The binder covers a mixed surface on an anti-sigma regulatory factor (a Ser/Thr protein kinase) from Pseudonocardia: an acidic helical face, a partly hydrophobic helix with a loop leading into it, and the edge of a β-strand.

Target sequence: MTSIGTATTEGDAAGGHVCWSYGPAPDAPAGVRRRLGPVLEAWRVEGETAEDVLLVVTELVANVVDHAGTPFEITLHREPGVLHVFVRDGCREVPEPRGMDPRSSRGRGLLVVQAVCRDWGYELHDADDPGKTVHAELAA

Starting binder, a minibinder of 80 residues: QRRRRRRFNWEDLRELFMDMHQDIDFTEEERQLIQEAWERLDRMYEEADDEEEREEVRRAMIDVLKEMLEIEKERLRRRQ

Modelled complex:
């Protein structure tokens, strides 16, 4: 009758918008990748662009799991020519790819995200909704 | 407060490549192939006639960086 222990919430590709919630489990990046593939197919995002989206989402989720350690929410929103990725978590520490030693493996993933995206950044939330949202834009 | 990160220019990509090429524990074969790809792309960028060609080379370089990152992640996984 009732599922036990699942952190999965429902999301679908209807209307060019999906939103998924996760706990900060180490396997969350793999779980996100599995759900993302069918969505990208439905949106006819393919080839190199699809690989870029998978990379960006995976790296941003891994950053949440490794550094924020909070539940998080992923939103993908498709517009003509652009795919938006939003990752919201409960931690106000900002993602700092250039503020870390560039020879550290810890920061390299975010540097590659910066190289791949047309634009990315973050927004800190106020006290009523603590945390941050990281936003990435990819040409699609 | 919102903060945006500027897109990498060619010098930024070159610095990232050099850092990754030096620091990641590639096999000798991987290191040679990656170095050859870099040298070819750097020459193509310098010789490009317009911004469209530079963007194509920039894209190819980003693909090399993506592959280098994946190799690093695979190595870190095996060390666990």
């Amino acid at each position: 009758m009732t599922s036990i222990g699942t952190a999965t919430t429902e999301g679908d590709a209807a209307g060019g918008h999906v939103c998924w919630s996760y706990g900060p489990a180490p396997d969350a990046p793999a779980g996100v990748r599995r759900r993302l593939g069918p969505v990208l197919e439905a949106w006819r995002v393919e080839g190199e662009t699809a690989e870029d989206v998978l990379l960006v989402v995976t790296e941003l989720v891994a950053n949440v799991v490794d550094h924020a350690g909070t539940p998080f929410e992923i939103t993908l929103h498709r517009e003509p020519g652009v795919l938006h990725v939003f990752v919201r978590d409960g931690c106000r520490e900002v993602p700092e790819p250039r503020g870390m030693d560039p020879r550290s493996s810890r920061g390299r993933g975010l540097l590659v995200v910066q190289a791949v995206c047309r634009d990315w950044g973050y927004e800190l939330h106020d006290a009523d909704d603590p945390g941050k949202t990281v936003h990435a834009e990819l040409a699609a | 407060q919102r903060r945006r990160r500027r897109r990498f220019n060619w010098e930024d990509l070159r610095e990232l490549f050099m850092d990754m090429h030096q620091d990641i524990d590639f096999t000798e074969e991987e290191r040679q192939l990656i170095q050859e790809a870099w040298e070819r792309l750097d020459r193509m960028y310098e010789e490009a006639d317009d911004e469209e060609e530079r963007e194509e080379v920039r894209r190819a370089m980003i693909d090399v960086l993506k592959e280098m990152l994946e190799i690093e992640k695979e190595r870190l996984r095996r060390r666990q």

The binder's N-terminal strand pairs with the target around Trp120 and Tyr122. Its first and third helices lie against the target from Arg108 to Val116, and the third also reaches the acidic face, from Glu48 to Glu59. All structures and binding changes here come from a computer model judging predicted interfaces, and none is measured. Each variant is made from the running best and compared with it.

With R4V/R5Q, the predicted affinity of the binder for the target stays about where it was. Binder Val4 gives up the salt bridge to target Asp119 and the hydrogen bond to His135, which binder Arg2 picks up. Binder Gln5 loses the salt bridge to target Glu96 but keeps the backbone pairing with Trp120, which may matter more than either charge. The starting design remains the running best.

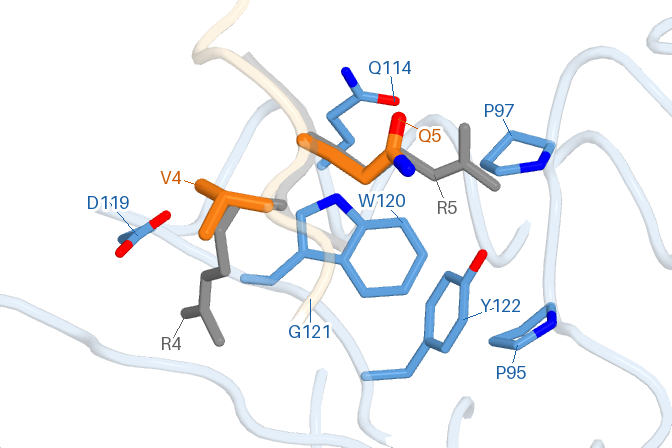
R4V/R5Q near target Asp119, Trp120 and Gly121, with old side chains gray, new ones orange and target residues blue. In every panel, a dashed line is a polar contact in that particular model; only those that persist from model to model count as bonds in the text.

Consider R6T/D19S, which tends to leave predicted binding alone. Binder loop residue 6 hydrogen-bonds to target Gln114 through its backbone, as threonine can equally well. Binder residue 19, in the first helix, has no lasting target contact before or after. Neither replacement is kept.

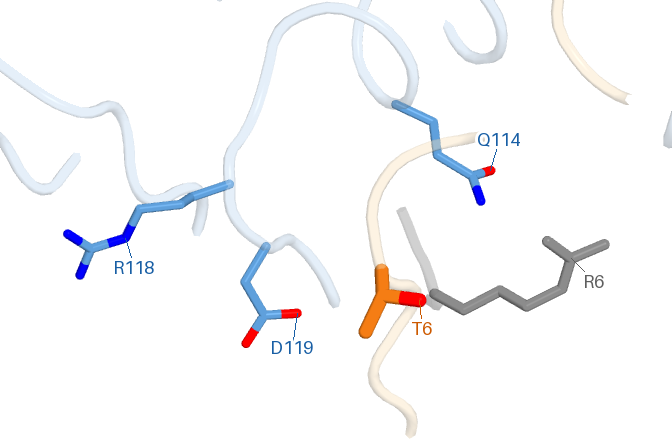
R6T beside target Gln114, Arg118 and Asp119.

Once M20L/L69A is made, the modelled interaction with the target is severely undermined. Binder Leu20 rests on target Arg108 as methionine did. In the binder's third helix, Leu69 covered target Arg108, Gly109 and Val112, whereas alanine only grazes Val112. That lost packing is the likelier cause, though the replacements are not separated. Both are dropped.

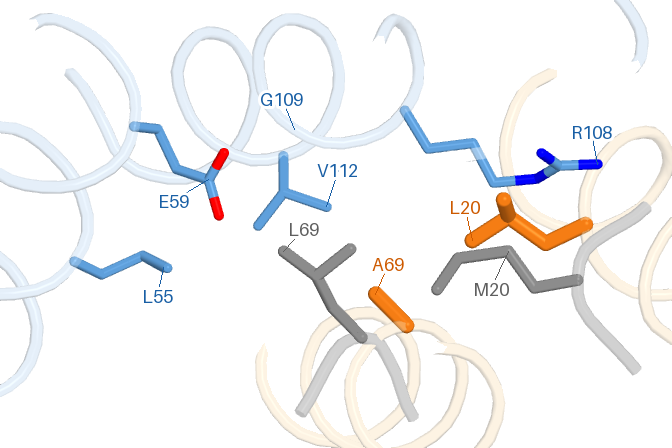
M20L/L69A facing target Arg108, Gly109 and Val112.

With L16W/R59N, predicted affinity falls steeply. Binder Leu16 lay against target Leu111, and binder Arg59 formed salt bridges with target Glu48 and Asp52. The model cannot place this variant reliably, so its new contacts are unknown. Crowding by tryptophan and loss of the positive charge are both plausible causes, and the pair is discarded.

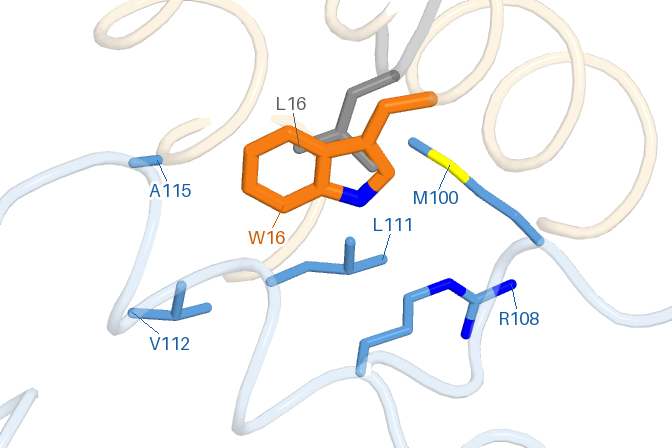
L16W near target Arg108, Leu111 and Val112.

Consider R5K/D23Y, which is predicted to improve binding. Binder Lys5 keeps the salt bridge to target Glu96 and the pairing with Trp120, losing a hydrogen bond to the Pro95 backbone. In the binder's first helix, residue 23 trades contacts with target Arg103 and Arg108 for packing on Pro102, a natural partner for an aromatic ring. Binder Leu16 also gains target Val112. Neither replacement can take sole credit, and both enter the new running best.

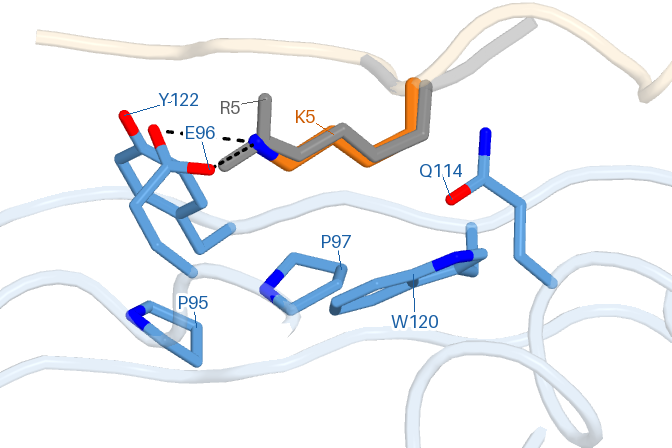
R5K among target Pro95, Glu96, Gln114 and Trp120.

Once E15R/I62V is made, the computed interaction is preserved much as in the running best. Binder residue 15 has no persistent target contact with either charge. Binder Val62 still meets target Ala115 and Val116, and binder Leu13 now reaches Ala115, so this patch seems to tolerate a slightly smaller side chain. The running best is unchanged.

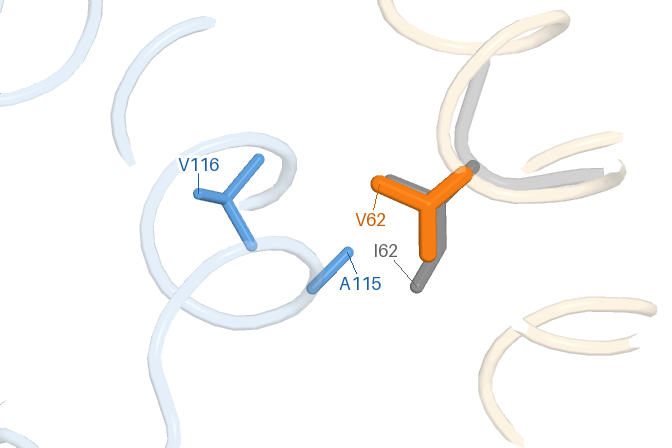
I62V against target Ala115 and Val116.

With R6F, predicted affinity falls. The binder's loop loses its backbone hydrogen bond to target Gln114, and the ring finds no stable partner. Backbone bonds from binder Gln1 and Arg3 to target Leu124 and Tyr122 also disappear. Since threonine was tolerated here, the bulky ring may be shifting the loop and the adjoining strand. Arg6 stays.

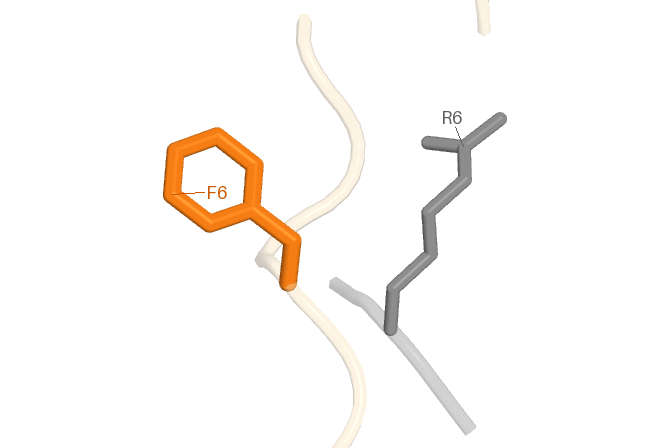
R6F, with no target residue close enough to be drawn.

Consider Y23I/I24R, which tends to worsen modelled binding. Binder Ile23 leans on target Arg108 instead of Pro102. Binder loop residue 24, which brushed that arginine as isoleucine, makes no consistent contact as arginine. Losing the ring on Pro102 or bringing like charges together could each be responsible. Neither replacement is carried forward.

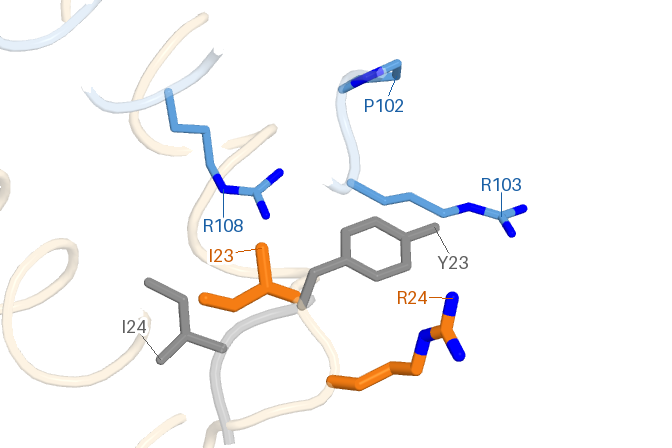
Y23I/I24R near target Pro102, Arg103 and Arg108.

Once F8Y is made, the predicted interaction is greatly weakened. Binder Phe8, in the loop after the strand, nestled against target Leu111, Gln114 and Ala115. Tyrosine keeps the last two but replaces the packing on Leu111 with a hydrogen bond to its backbone. That bond probably fails to repay the cost of burying a polar group. Phe8 is retained.

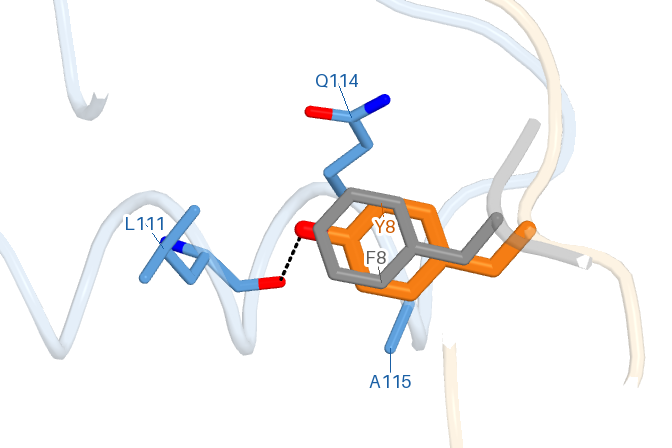
F8Y against target Leu111, Gln114 and Ala115.

With E72A/K73P, computed affinity drops sharply. Binder Glu72 touched target Ser105 and formed a salt bridge with Arg108, which alanine hardly reaches. Binder Pro73 loses lysine's salt bridge to target Glu59, and proline may also distort the third helix. The cost cannot be divided between the two, and both are dropped.

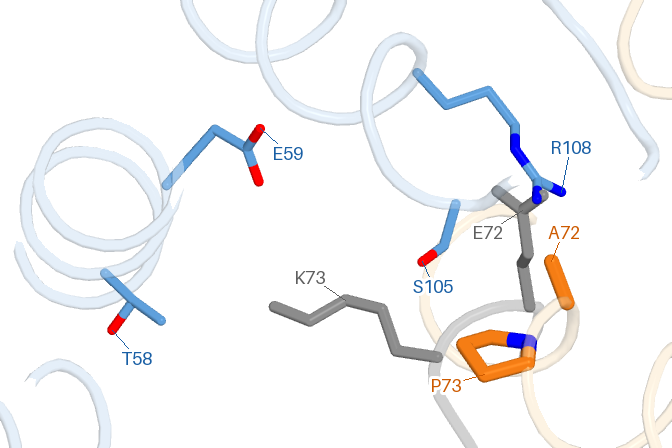
E72A/K73P near target Glu59, Ser105 and Arg108.

Consider D63N, which is expected to improve binding. Binder Asp63, in the third helix, held a negative charge close to target Glu48. Asparagine is nearly the same size but neutral, and it hydrogen-bonds to that glutamate. The gain most likely comes from turning a repulsion into an attraction. Asn63 joins the running best.

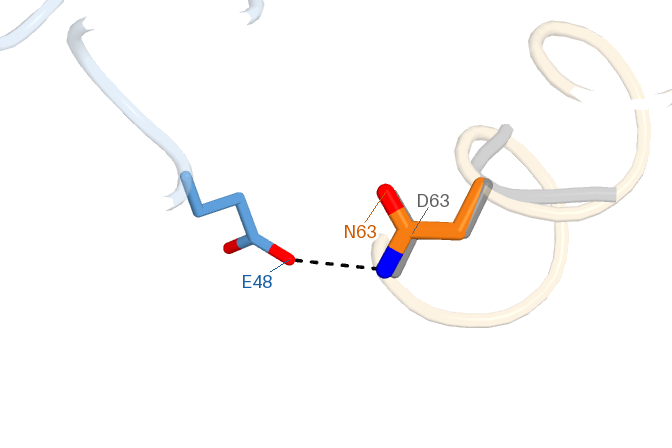
D63N beside target Glu48.

Once L69T is made, the modelled interaction is badly undermined. Binder Thr69 touches target Val112 but no longer Arg108 or Gly109. Binder Asp19 also loses a salt bridge to target Arg108, and binder Lys66 its packing on Val116. Together with the alanine variant, this suggests that the site needs leucine's nonpolar reach to fill the space over the glycine. Leu69 stays.

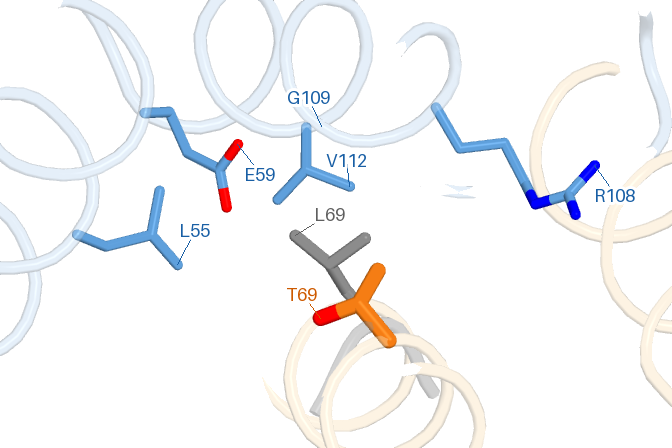
L69T facing target Arg108, Gly109 and Val112.

With Q1M/F8Y, predicted affinity falls a long way. Binder Met1 keeps glutamine's backbone bond and packing with target Leu124. Binder Tyr8 again exchanges packing on target Leu111 for a hydrogen bond to its backbone. F8Y alone caused a large loss earlier, so it is probably enough to explain this one. The pair is discarded.

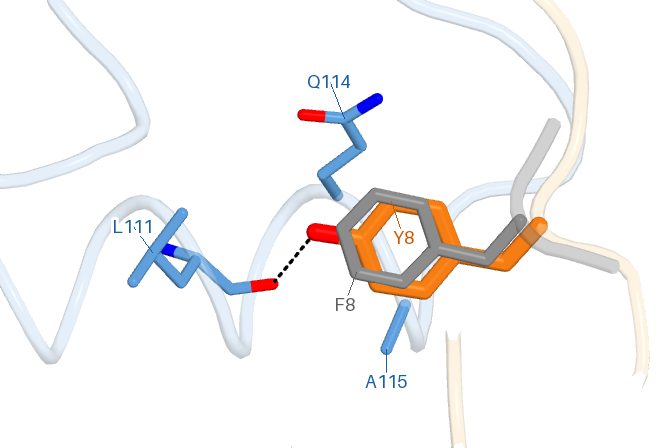
F8Y beside target Leu111, Gln114 and Ala115.

Consider R3M/K66N, which is predicted to worsen binding greatly. Binder Met3 preserves the pairing and packing with target Tyr122. Binder Lys66 bridged target Glu51 and Asp52 while lying across Leu55 and Val116, and the short, neutral asparagine keeps only Leu55. The bond from binder Asn63 to target Glu48 goes too. The contacts point to the lysine's removal as the main cause, and neither replacement is kept.

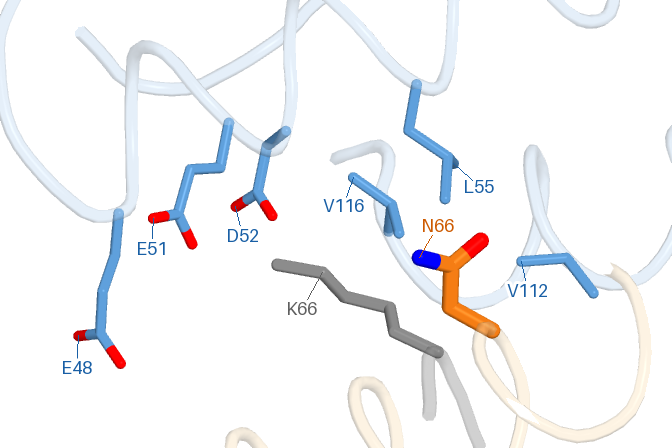
K66N near target Glu51, Asp52, Leu55 and Val116.

Once R3V/E72D is made, the computed interaction is strengthened. Binder Val3 keeps both contacts with target Tyr122, and valine is well suited to a strand. Binder Asp72 keeps the salt bridge to target Arg108 but leaves Ser105. Elsewhere, binder Lys5 and Asp19 gain packing on target Glu96 and Pro102, while binder Phe8, Asp19 and Ile62 lose target Leu111, Arg108 and Ala115, respectively. These mixed changes do not clearly explain the gain. Both replacements pass into the running best.

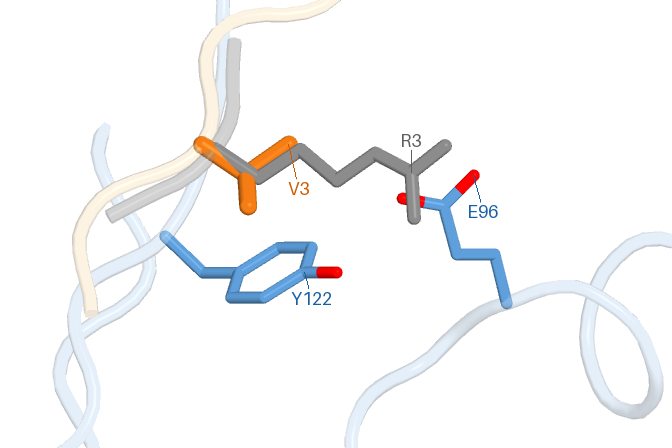
R3V near target Glu96 and Tyr122.

With Y23K/N63K, modelled affinity falls heavily. Binder Tyr23 lay on target Pro102 and Arg103, whereas lysine merely skims the like-charged Arg108. Binder Lys63 might seem a good match for target Glu48, but it scarcely meets it, and asparagine's hydrogen bond is gone. Either loss could contribute, and both replacements are dropped.

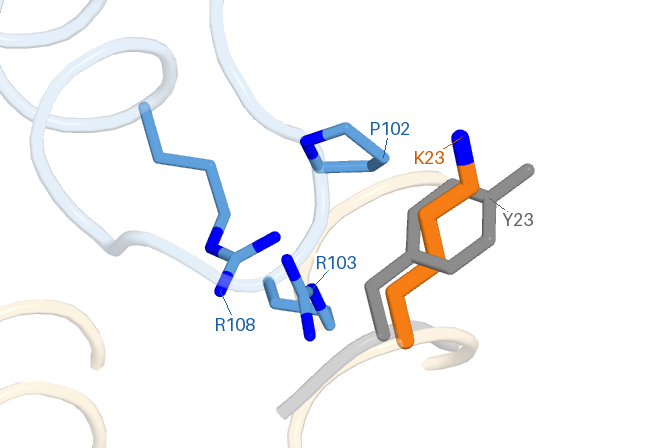
Y23K near target Pro102, Arg103 and Arg108.

Consider R6Q, which tends to leave predicted binding as it is. Binder Gln6 keeps the backbone hydrogen bond to target Gln114, as threonine did. The position appears to accept various polar side chains as long as that bond survives. The running best keeps Arg6.

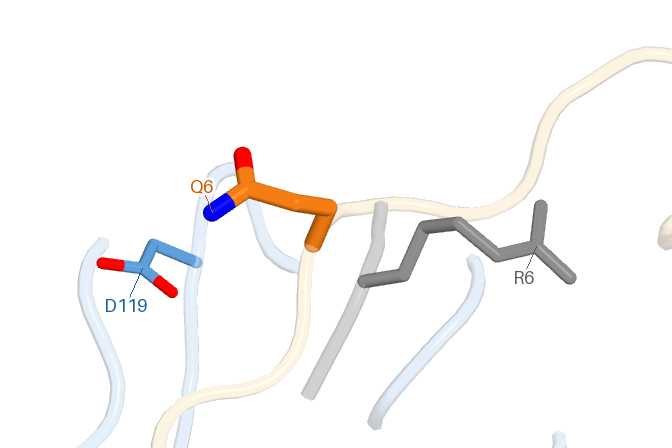
R6Q near target Asp119.

Once F8H/K73E is made, the predicted interaction is severely weakened. Binder His8 hydrogen-bonds to the backbone of target Gln114 and Ala115 but packs only on Ala115, again putting a polar ring at this site. Binder Glu73 turns the salt bridge with target Glu59 into a meeting of like charges. Binder Arg4 also loses target Trp120, Gly121 and His135. Both replacements plausibly hurt, and neither is kept.

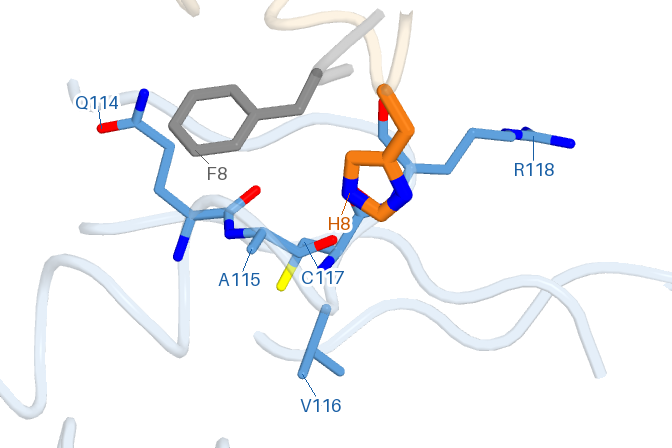
F8H near target Gln114 and Ala115, with the old binder laid onto the new pose.

The best design overall carries R3V/R5K/D23Y/D63N/E72D. It is predicted to bind far better than the starting design, and the model is confident of its interface.

Final binder: QRVRKRRFNWEDLRELFMDMHQYIDFTEEERQLIQEAWERLDRMYEEADDEEEREEVRRAMINVLKEMLEIDKERLRRRQ

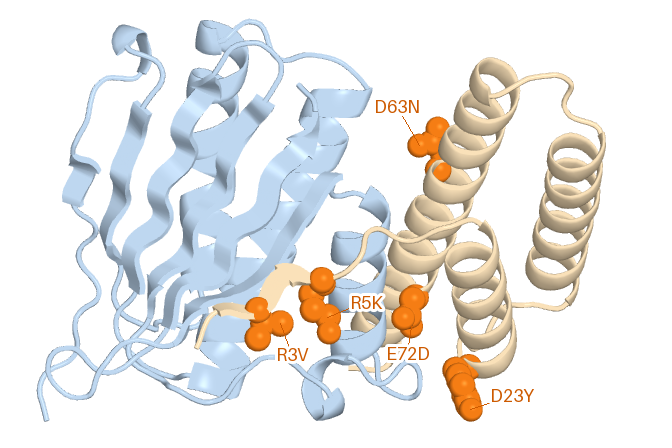
The final complex, with the target pale blue, the binder pale orange and side chains that differ from the start as orange spheres.

On this target, the predictions favor a binder that pairs its backbone with the strand from Trp120 to Leu124 and places nonpolar side chains along the neighboring helix. The clearest needs, each shown by a single replacement, are binder Phe8 against target Gln114 and Ala115, and binder Leu69 over target Arg108, Gly109 and Val112. Binder Leu16, Met20 and a branched hydrophobic residue at 62 complete that packing. The strand's side chains appear more flexible in identity, provided the backbone bonds hold.

Against the target's acidic face, the predictions favor long, positive side chains at binder positions 59, 66 and 73, along with an acid at 72 for target Arg108 and tyrosine at 23 for target Pro102. These preferences rest on paired replacements and are less certain. Binder position 63 does best with neutral asparagine bonding to target Glu48, an improvement seen in isolation.

The modelled results argue against polar rings at binder position 8, short side chains at 69, a bulky aromatic at 6, proline in the third helix, and acids facing target Glu48 or Glu59.